# A Nanobody Against a YacL Family Protein

The target is a YacL family protein from Chitinimonas, or possibly one domain of it. Its site is a set of strands and adjoining loops, with mostly small side chains and a few acidic ones. All structures here, and all gains, losses and neutral effects, are computational estimates rather than measurements.

Target sequence: MTRPSYQFELDETGQPHASLAGEIDQVADFLNTDVRRSSERCEEILSAIADIQQGTTPAWSCTGNLYELCLSTQGAAIANVYDETLAPAELTLAELATLVRDWHSLLAS

Starting nanobody: QVQLQESGGGLVQAGGSLRLSCAASGSGFYPPRMGWYRQAPGKEREFVATIGNDGNPLYADSVKGRFTISRDNAKNTVYLQMNSLKPEDTAVYYCAVRVLPLTGPLELEPYWGQGTQVTVSS

Modelled complex:
């Protein structure tokens, strides 16, 4: 399975940072600005993905500081809430789950 | 299929107030995120305010402290209370509703209202 090769790291002050090939795309920006240090948000997203995959719920969404995350049986979309001319970033639920699990693990390190 | 009904625009003197409403009707979607955008003549449409199904509002800097967005989930209606209006607020105000379908593909584009004119005289 092909995955984006995001780089996750903690800086000297313990702040987490995501990038993709040295740049910050919308997925990295979502992690950096909307999820940040929130283990609770990571758990919430992972739980929502699991509920959709198990058929317990058909859809789920939340709004952060800059993005709305929308989940359904068709995948995930990360959409800028301030500028609707920007095309949303789209991921599969599996891709998002992997990124959020990895981010969550970083926060626990 | 979402249908929007906007109301509440009009002419008001600077310093005055108006309250916009937008009622969304339809079925088969998770409770929508709702918001307001505006477009002045000759300018691009700009963000004003949005509110999610959890009631957490976001505002453009230009309206913070003067405008309040709220929603009535029982009526699927979003409101924009506009206080301390300035001539710069003159624009057509559009309701925007982003639905999340309960089944089927993600719908990434919002539904737009027809717009309601707000005119603030000096």
């Amino acid at each position: 399975m092909t995955r984006p090769s995001y780089q996750f790291e903690l800086d000297e002050t313990g702040q987490p940072h995501a990038s993709l090939a040295g740049e910050i795309d919308q997925v990295a920006d979502f992690l950096n600005t909307d999820v940040r240090r929130s283990s609770e948000r990571c758990e919430e997203i992972l739980s929502a993905i699991a509920d959709i995959q198990q058929g317990t719920t058909p859809a789920w969404s939340c709004t952060g500081n800059l993005y709305e995350l929308c989940l359904s049986t068709q995948g995930a979309a990360i959409a800028n809430v301030y500028d609707e001319t920007l095309a949303p970033a789209e991921l599969t639920l599996a891709e998002l789950a992997t990124l959020v699990r990895d981010w969550h693990s970083l926060l626990a390190s | 299929q979402v249908q929007l009904q906007e109301s509440g625009g009009g002419l008001v003197q600077a310093g005055g107030s108006l309250r916009l409403s937008c009622a969304a009707s339809g079925s088969g979607f998770y409770p929508p995120r709702m918001g307001w955008y505006r477009q002045a003549p000759g300018k691009e449409r700009e963000f004003v305010a949005t509110i999610g199904n959890d009631g957490n509002p976001l505002y453009a800097d230009s309206v913070k402290g003067r405008f309040t967005i709220s929603r009535d989930n029982a009526k699927n209606t979003v409101y924009l209370q506009m206080n301390s209006l300035k001539p710069e607020d003159t624009a057509v105000y559009y309701c925007a509703v982003r639905v999340l379908p309960l089944t089927g593909p993600l719908e990434l584009e919002p539904y737009w209202g027809q717009g309601t004119q707000v005119t603030v005289s000096s």

Numbering runs sequentially along each chain, not by an antibody scheme. Every swap is made in the nanobody, and each variant is compared with the working design, the best so far.

## CDR1 and CDR3 over the strands

Engineered into the starting design, Arg33Ile is predicted to loosen binding greatly. Arg33, in CDR1, forms a salt bridge with target Glu68 and lies against target Val81, whereas the variant has no reliable docked position. Isoleucine presumably leaves the carboxylate without a polar partner.

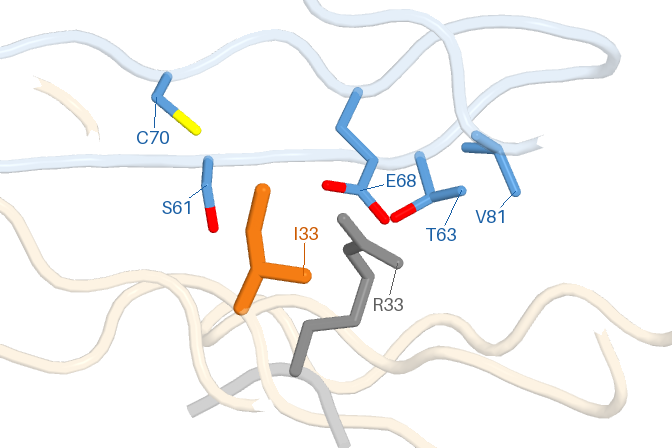
Arg33Ile near target Glu68 and Val81, with the old side chain gray, the new one orange and target residues blue. Only one of the repeated predictions is pictured each time, with dashes for its possible hydrogen bonds; the discussion ignores those that don't recur across predictions.

Swapped into CDR3, Leu106Phe does not appreciably alter predicted binding. Leucine rests on target Gly75 and Ala76, while the ring shifts to target Ser72 and Gln74, and nanobody Leu102 leaves target Pro58. The new contacts seem only to replace the old, so leucine stays.

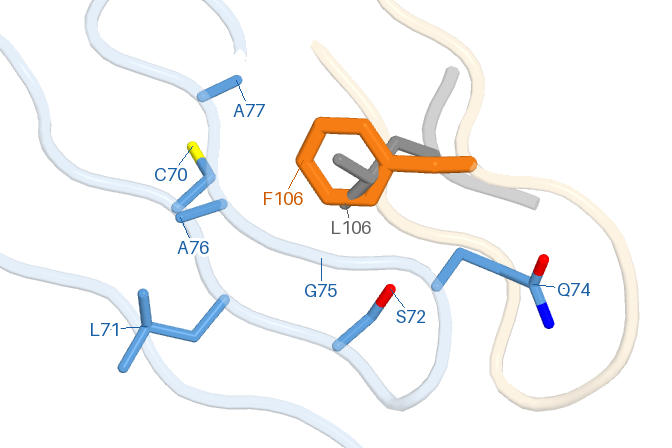
Leu106Phe beside target Ser72, Gln74, Gly75 and Ala76.

Leu102Trp + Leu106Phe is likely a large setback. Both leucines touch the target, but with two aromatics the complex cannot be modelled with confidence. Since Phe106 alone is tolerated, suspicion falls on tryptophan's bulk near target Pro58, alone or combined with the other ring.

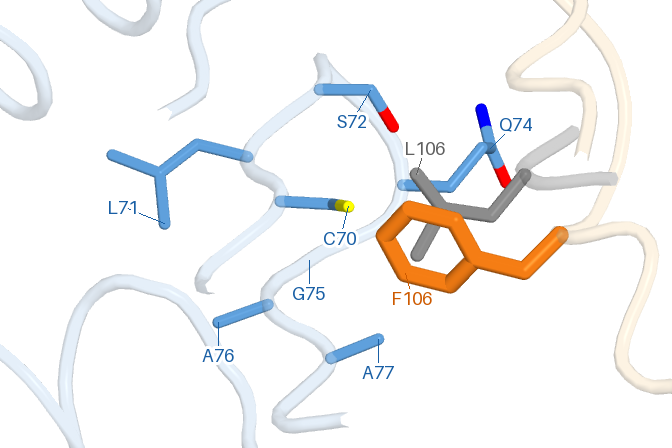
The Leu106Phe swap of this pair, near target Ser72, Gly75 and Ala76.

Against the target, the Tyr30Phe + Pro101Asn + Pro105Ser + Leu106Ala form is predicted to perform far worse than the working design. No dependable binding geometry emerges. The swaps remove a CDR1 hydroxyl, two loop-stiffening prolines and most of the side chain covering target Gly75 and Ala76, and their effects cannot be separated.

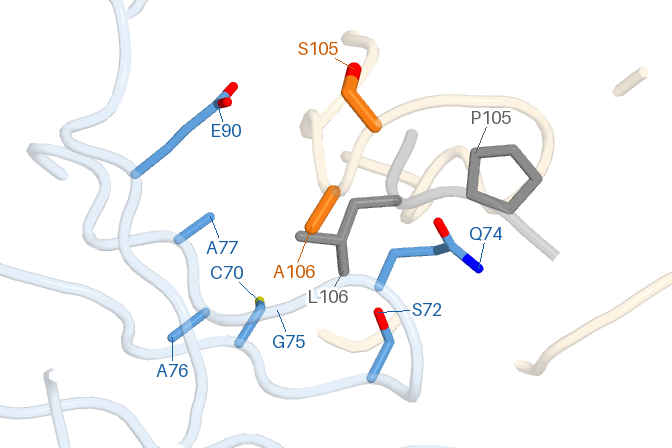
Leu106Ala and Pro105Ser near target Gln74, Gly75 and Ala76.

## CDR2 and its neighbors along the Trp60–Thr63 strand

Engineered into CDR2, Pro57Glu tightens predicted binding greatly and is carried forward. Neither residue makes lasting contact with the target. Elsewhere, nanobody Tyr30 settles against target Trp60 and Ser61 and hydrogen-bonds to the Ser61 backbone, while Arg33 and Phe47 release target Val81 and Tyr82, respectively. Removing proline's backbone constraint may let the nanobody reseat itself.

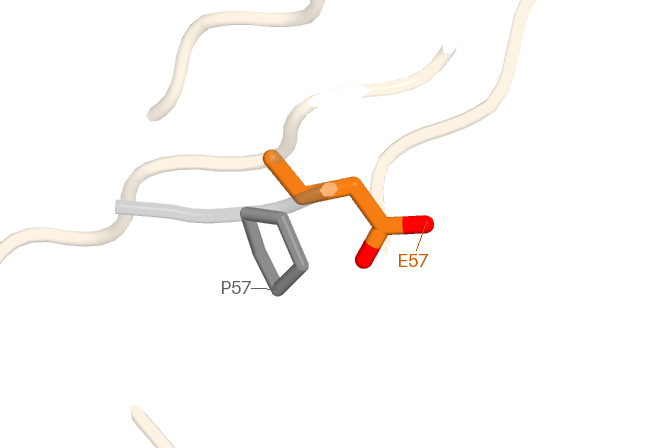
Pro57Glu, with no target residue close enough to draw.

Swapped into CDR1, Pro32Val boosts predicted binding and joins the working design. Proline touches target Cys70, and valine reaches target Glu68 as well. Its compact, branched side chain probably fills this space more fully.

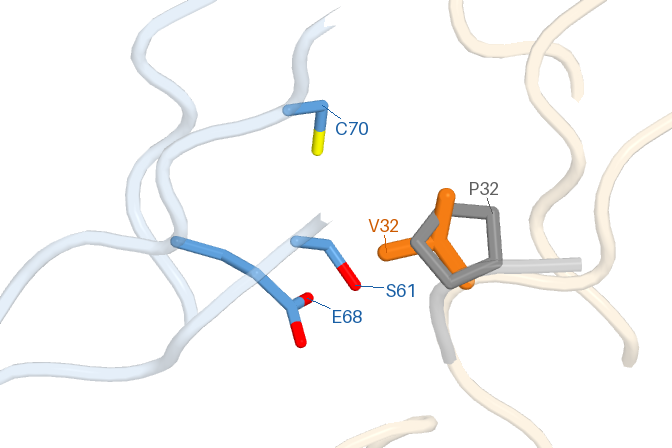
Pro32Val beside target Glu68 and Cys70.

Asp54Arg + Leu102His + Leu106Ile + Leu108Tyr is likely a severe setback. The variant lacks a credible docked structure. It reverses the charge of an aspartate that hydrogen-bonds to target Thr63 and changes three contacting leucines, including Leu108 on target Cys70 and Pro88. No single swap can be blamed.

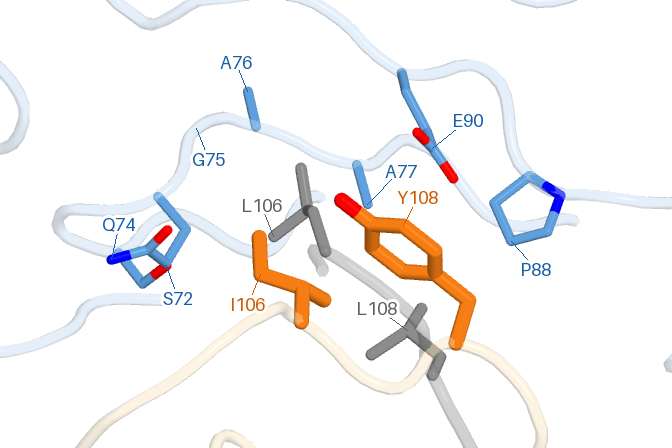
Leu106Ile and Leu108Tyr near target Ala76, Ala77, Pro88 and Glu90.

Against the target, the Arg33Ser form is modelled on a par with the working design, which keeps arginine. Serine trades the salt bridge with target Glu68 for a hydrogen bond to it, and nanobody Asp54 no longer sits close to that like charge. Taken with the isoleucine result, this suggests that position 33 needs a polar partner for Glu68, though not necessarily a charged one.

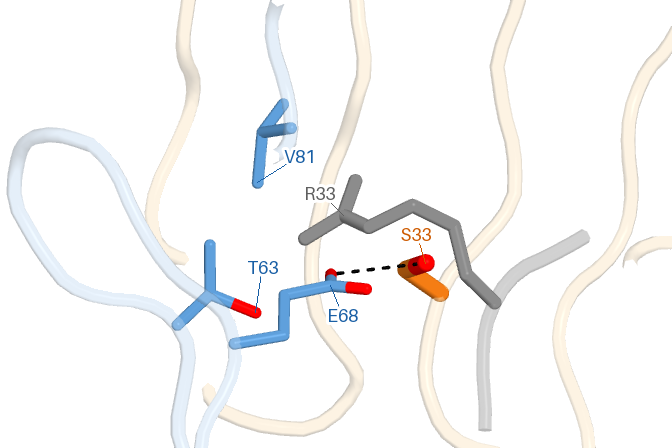
Arg33Ser near target Thr63 and Glu68.

Engineered into CDR2, Asp54Gly sharply loosens predicted binding. Aspartate lies against target Cys62 and Thr63, hydrogen-bonding to the latter's backbone and side chain. Glycine keeps none of this, and nanobody Tyr30 loses its bond to the target Ser61 backbone. The aspartate's bonds apparently outweigh any repulsion from target Glu68.

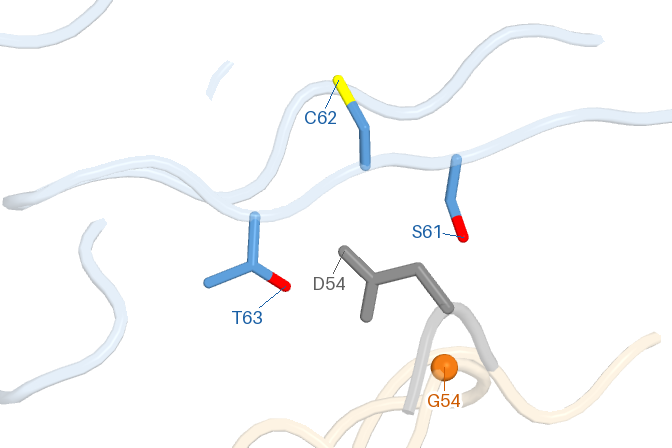
Asp54Gly beside target Ser61, Cys62 and Thr63.

Swapped in together, Gly52Ser + Asn53Pro + Leu58Val + Leu106Val heavily impairs predicted binding. The nanobody cannot be placed reliably. The valines shorten side chains that cover target Val81 and Tyr82 (from position 58) and Gly75 to Ala77 (from 106), and the other swaps may distort the turn before Asp54. Any of these could contribute.

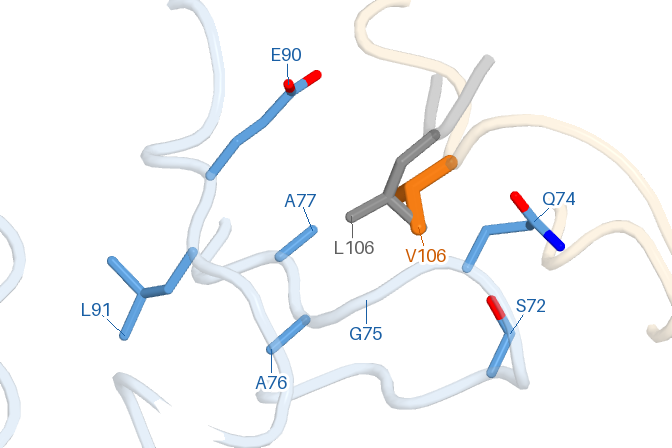
The Leu106Val swap of this set, near target Gly75, Ala76, Ala77 and Glu90.

## The CDR3 loop and the patch around Cys70

Pro31Val + Pro105Arg is likely a major setback. Neither position, in CDR1 or CDR3, holds the target before or after, though nanobody Leu100 loses contact with target Cys70. That hardly explains so large a drop, and one or both prolines may help shape their loops.

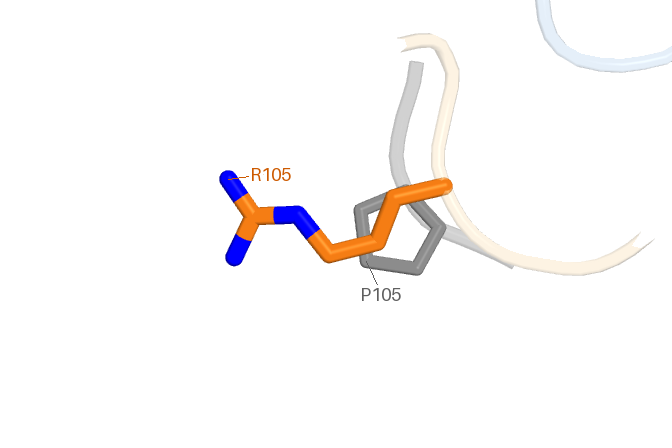
The Pro105Arg swap of this pair, with no target residue within drawing range.

Against the target, the Leu106Tyr form is expected to perform worse than the working design. Tyrosine keeps target Ala77 and Glu90 and reaches Pro88, but abandons Gly75 and Ala76, and nanobody Tyr30 loses its bond to the target Ser61 backbone. Phenylalanine is tolerated in the earlier setting, so the hydroxyl or the changed seating may matter more than the ring.

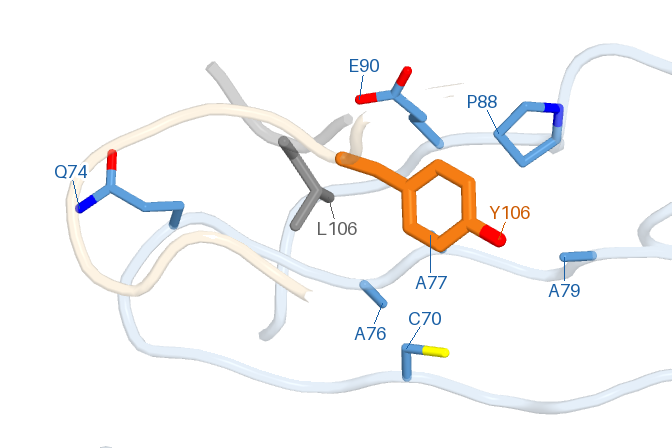
Leu106Tyr near target Ala76, Ala77, Pro88 and Glu90.

Engineered into CDR1, Val32Arg is predicted to loosen binding greatly. Arginine retains valine's contacts and adds a salt bridge to target Glu68, but nanobody Arg33 loses its own, and Tyr30 again loses its backbone partner. The long side chain probably crowds its neighbors while merely taking over an existing charge pair.

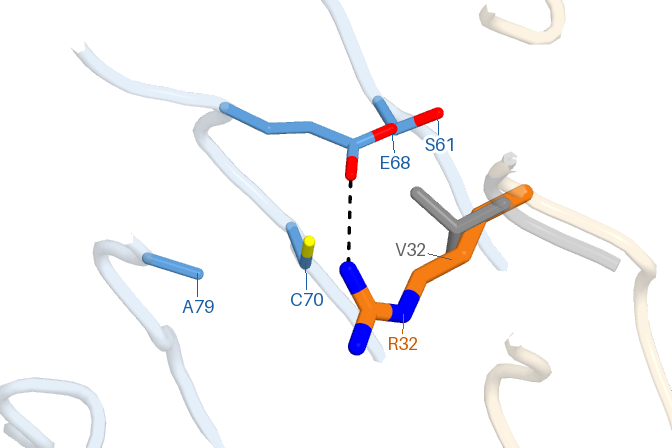
Val32Arg beside target Ser61, Glu68 and Cys70.

Swapped into CDR3, Gly104Phe strongly impairs predicted binding. Both residues only graze target Gln74, and the bond from nanobody Tyr30 to the target Ser61 backbone disappears. The loop may need a backbone conformation that glycine adopts most easily.

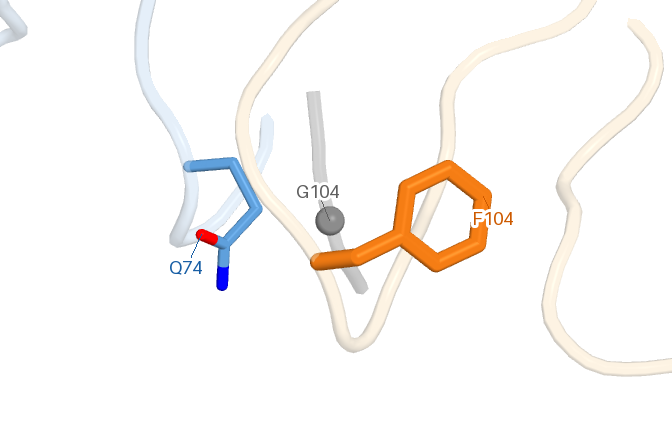
Gly104Phe near target Gln74.

Asp54Trp + Leu100Pro + Leu102Trp + Leu108Ser is likely a large setback. No trustworthy complex is obtained. The set removes the aspartate's bonds to target Thr63 and replaces leucines lying on target Cys70, Pro58 and Pro88. Losing Asp54 is costly in the glycine variant, but each swap's share here is unknown.

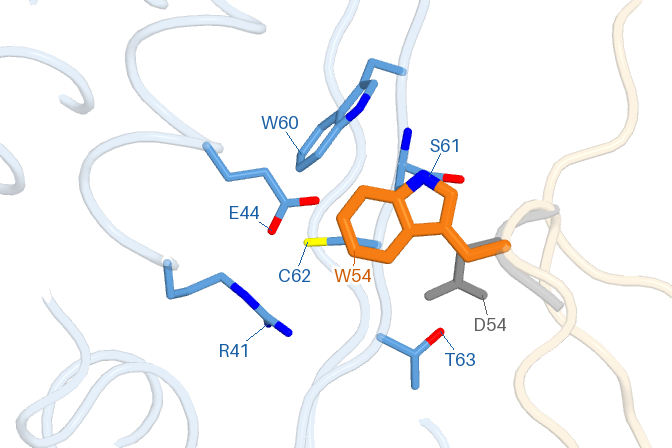
Asp54Trp, with the variant laid onto the earlier design's pose, near target Trp60, Cys62 and Thr63.

Against the target, the Gly104Tyr form is predicted to perform far worse than the working design. Tyrosine makes fuller contact with target Gln74 than glycine does, yet nanobody Tyr30 once more loses its bond to the Ser61 backbone. As with phenylalanine, a ring here seems to disturb the wider fit.

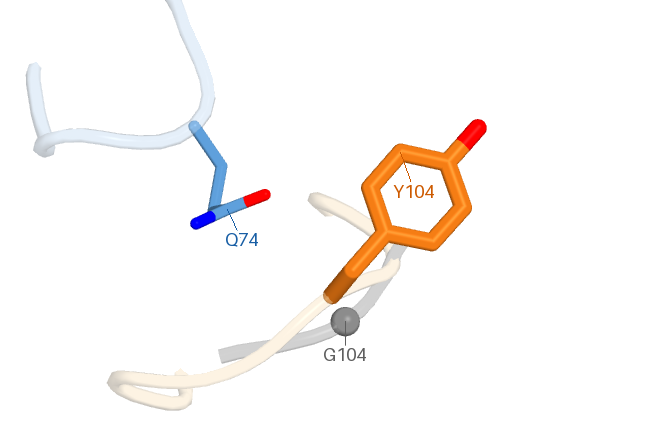
Gly104Tyr beside target Gln74.

## The rim: Tyr82, Thr63 and Gln74

Engineered into the working design, Leu58Ile + Pro110Glu tightens predicted binding, and both swaps are kept. In CDR2, isoleucine covers target Val81 and Tyr82 as leucine does. In CDR3, glutamate replaces a proline that no longer holds the target and comes close to target Glu84, normally an unfavorable pairing. The contacts do not explain the gain, and neither swap can claim it alone.

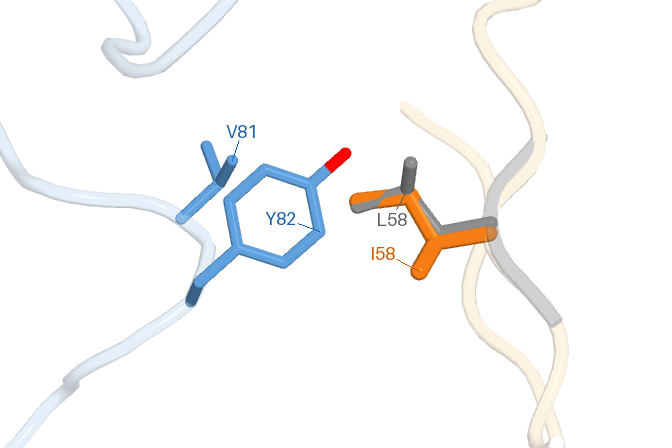
The Leu58Ile swap of this pair, against target Val81 and Tyr82.

Swapped into CDR2, Asn56Asp leaves predicted binding essentially unaltered and is not adopted by itself. Both side chains rest on target Thr63, suggesting that their shared shape matters more than charge.

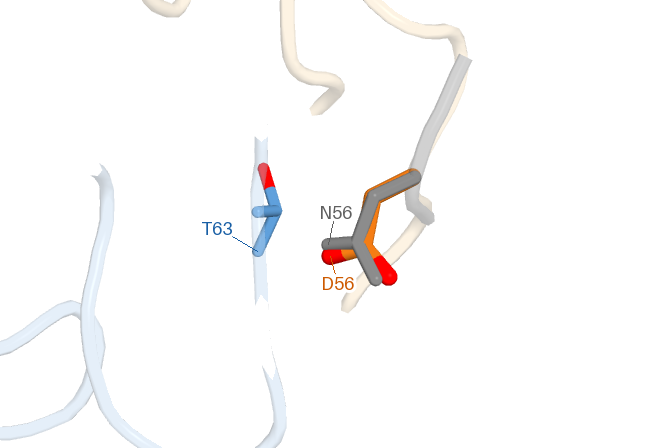
Asn56Asp beside target Thr63.

Asn53His + Asn56Asp + Pro101Leu + Glu109Lys is likely an improvement, and all four are kept. His53 only brushes target Ser61, as asparagine does, Asp56 stays on target Thr63, and position 109 remains out of contact. In CDR3, the backbones of Leu101, Leu102 and Gly104 now hydrogen-bond to target Gln74, while Leu102 leaves target Pro58. Replacing proline frees a backbone NH and may let the loop rearrange, although no variant isolates that swap.

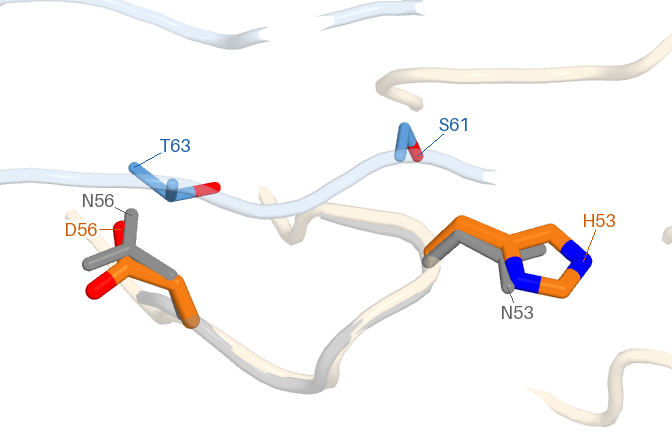
Asn56Asp and Asn53His near target Ser61 and Thr63.

## What the predictions favor

The best design overall carries Pro32Val + Asn53His + Asn56Asp + Pro57Glu + Leu58Ile + Pro101Leu + Glu109Lys + Pro110Glu. It is predicted to bind far better than the start, with a confidently modelled interface.

Final nanobody: QVQLQESGGGLVQAGGSLRLSCAASGSGFYPVRMGWYRQAPGKEREFVATIGHDGDEIYADSVKGRFTISRDNAKNTVYLQMNSLKPEDTAVYYCAVRVLLLTGPLELKEYWGQGTQVTVSS

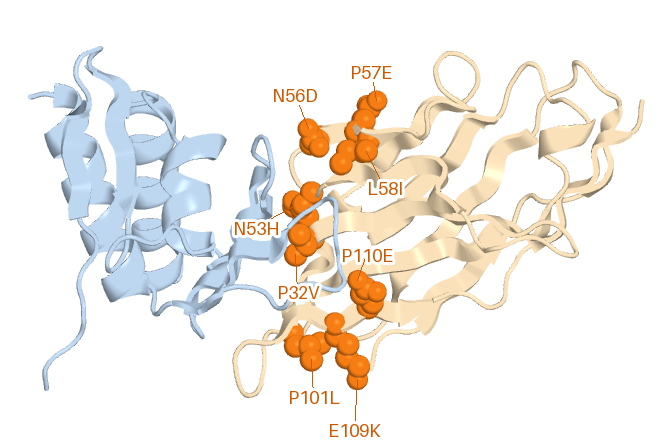
The final complex, with the target pale blue, the nanobody pale orange and side chains that differ from the start as orange spheres.

The predictions favor polar anchors along the target's Trp60–Thr63 strand: nanobody Tyr30 bonded to Ser61, and Asp54 to Thr63. Position 33 wants a polar partner for target Glu68, such as arginine or serine, and position 32 a compact nonpolar residue over target Cys70. Glutamate is preferred to proline at 57, apparently for indirect reasons.

Aliphatic side chains supply much of the remaining contact: isoleucine or leucine at 58 on target Val81 and Tyr82, and leucines at 100, 106 and 108 across the target's Cys70, Gly75–Ala77 and Pro88. In the best design, the CDR3 backbone meets target Gln74, with glycine retained at 104.

The predictions disfavor isoleucine at 33, arginine at 32, glycine at 54, aromatics at 104, tyrosine at 106 and probably tryptophan at 102. They also caution against replacing Pro31 and Pro105 together, or changing several contacting leucines at once. A new local contact tends not to pay when it costs the bond between nanobody Tyr30 and the target's backbone.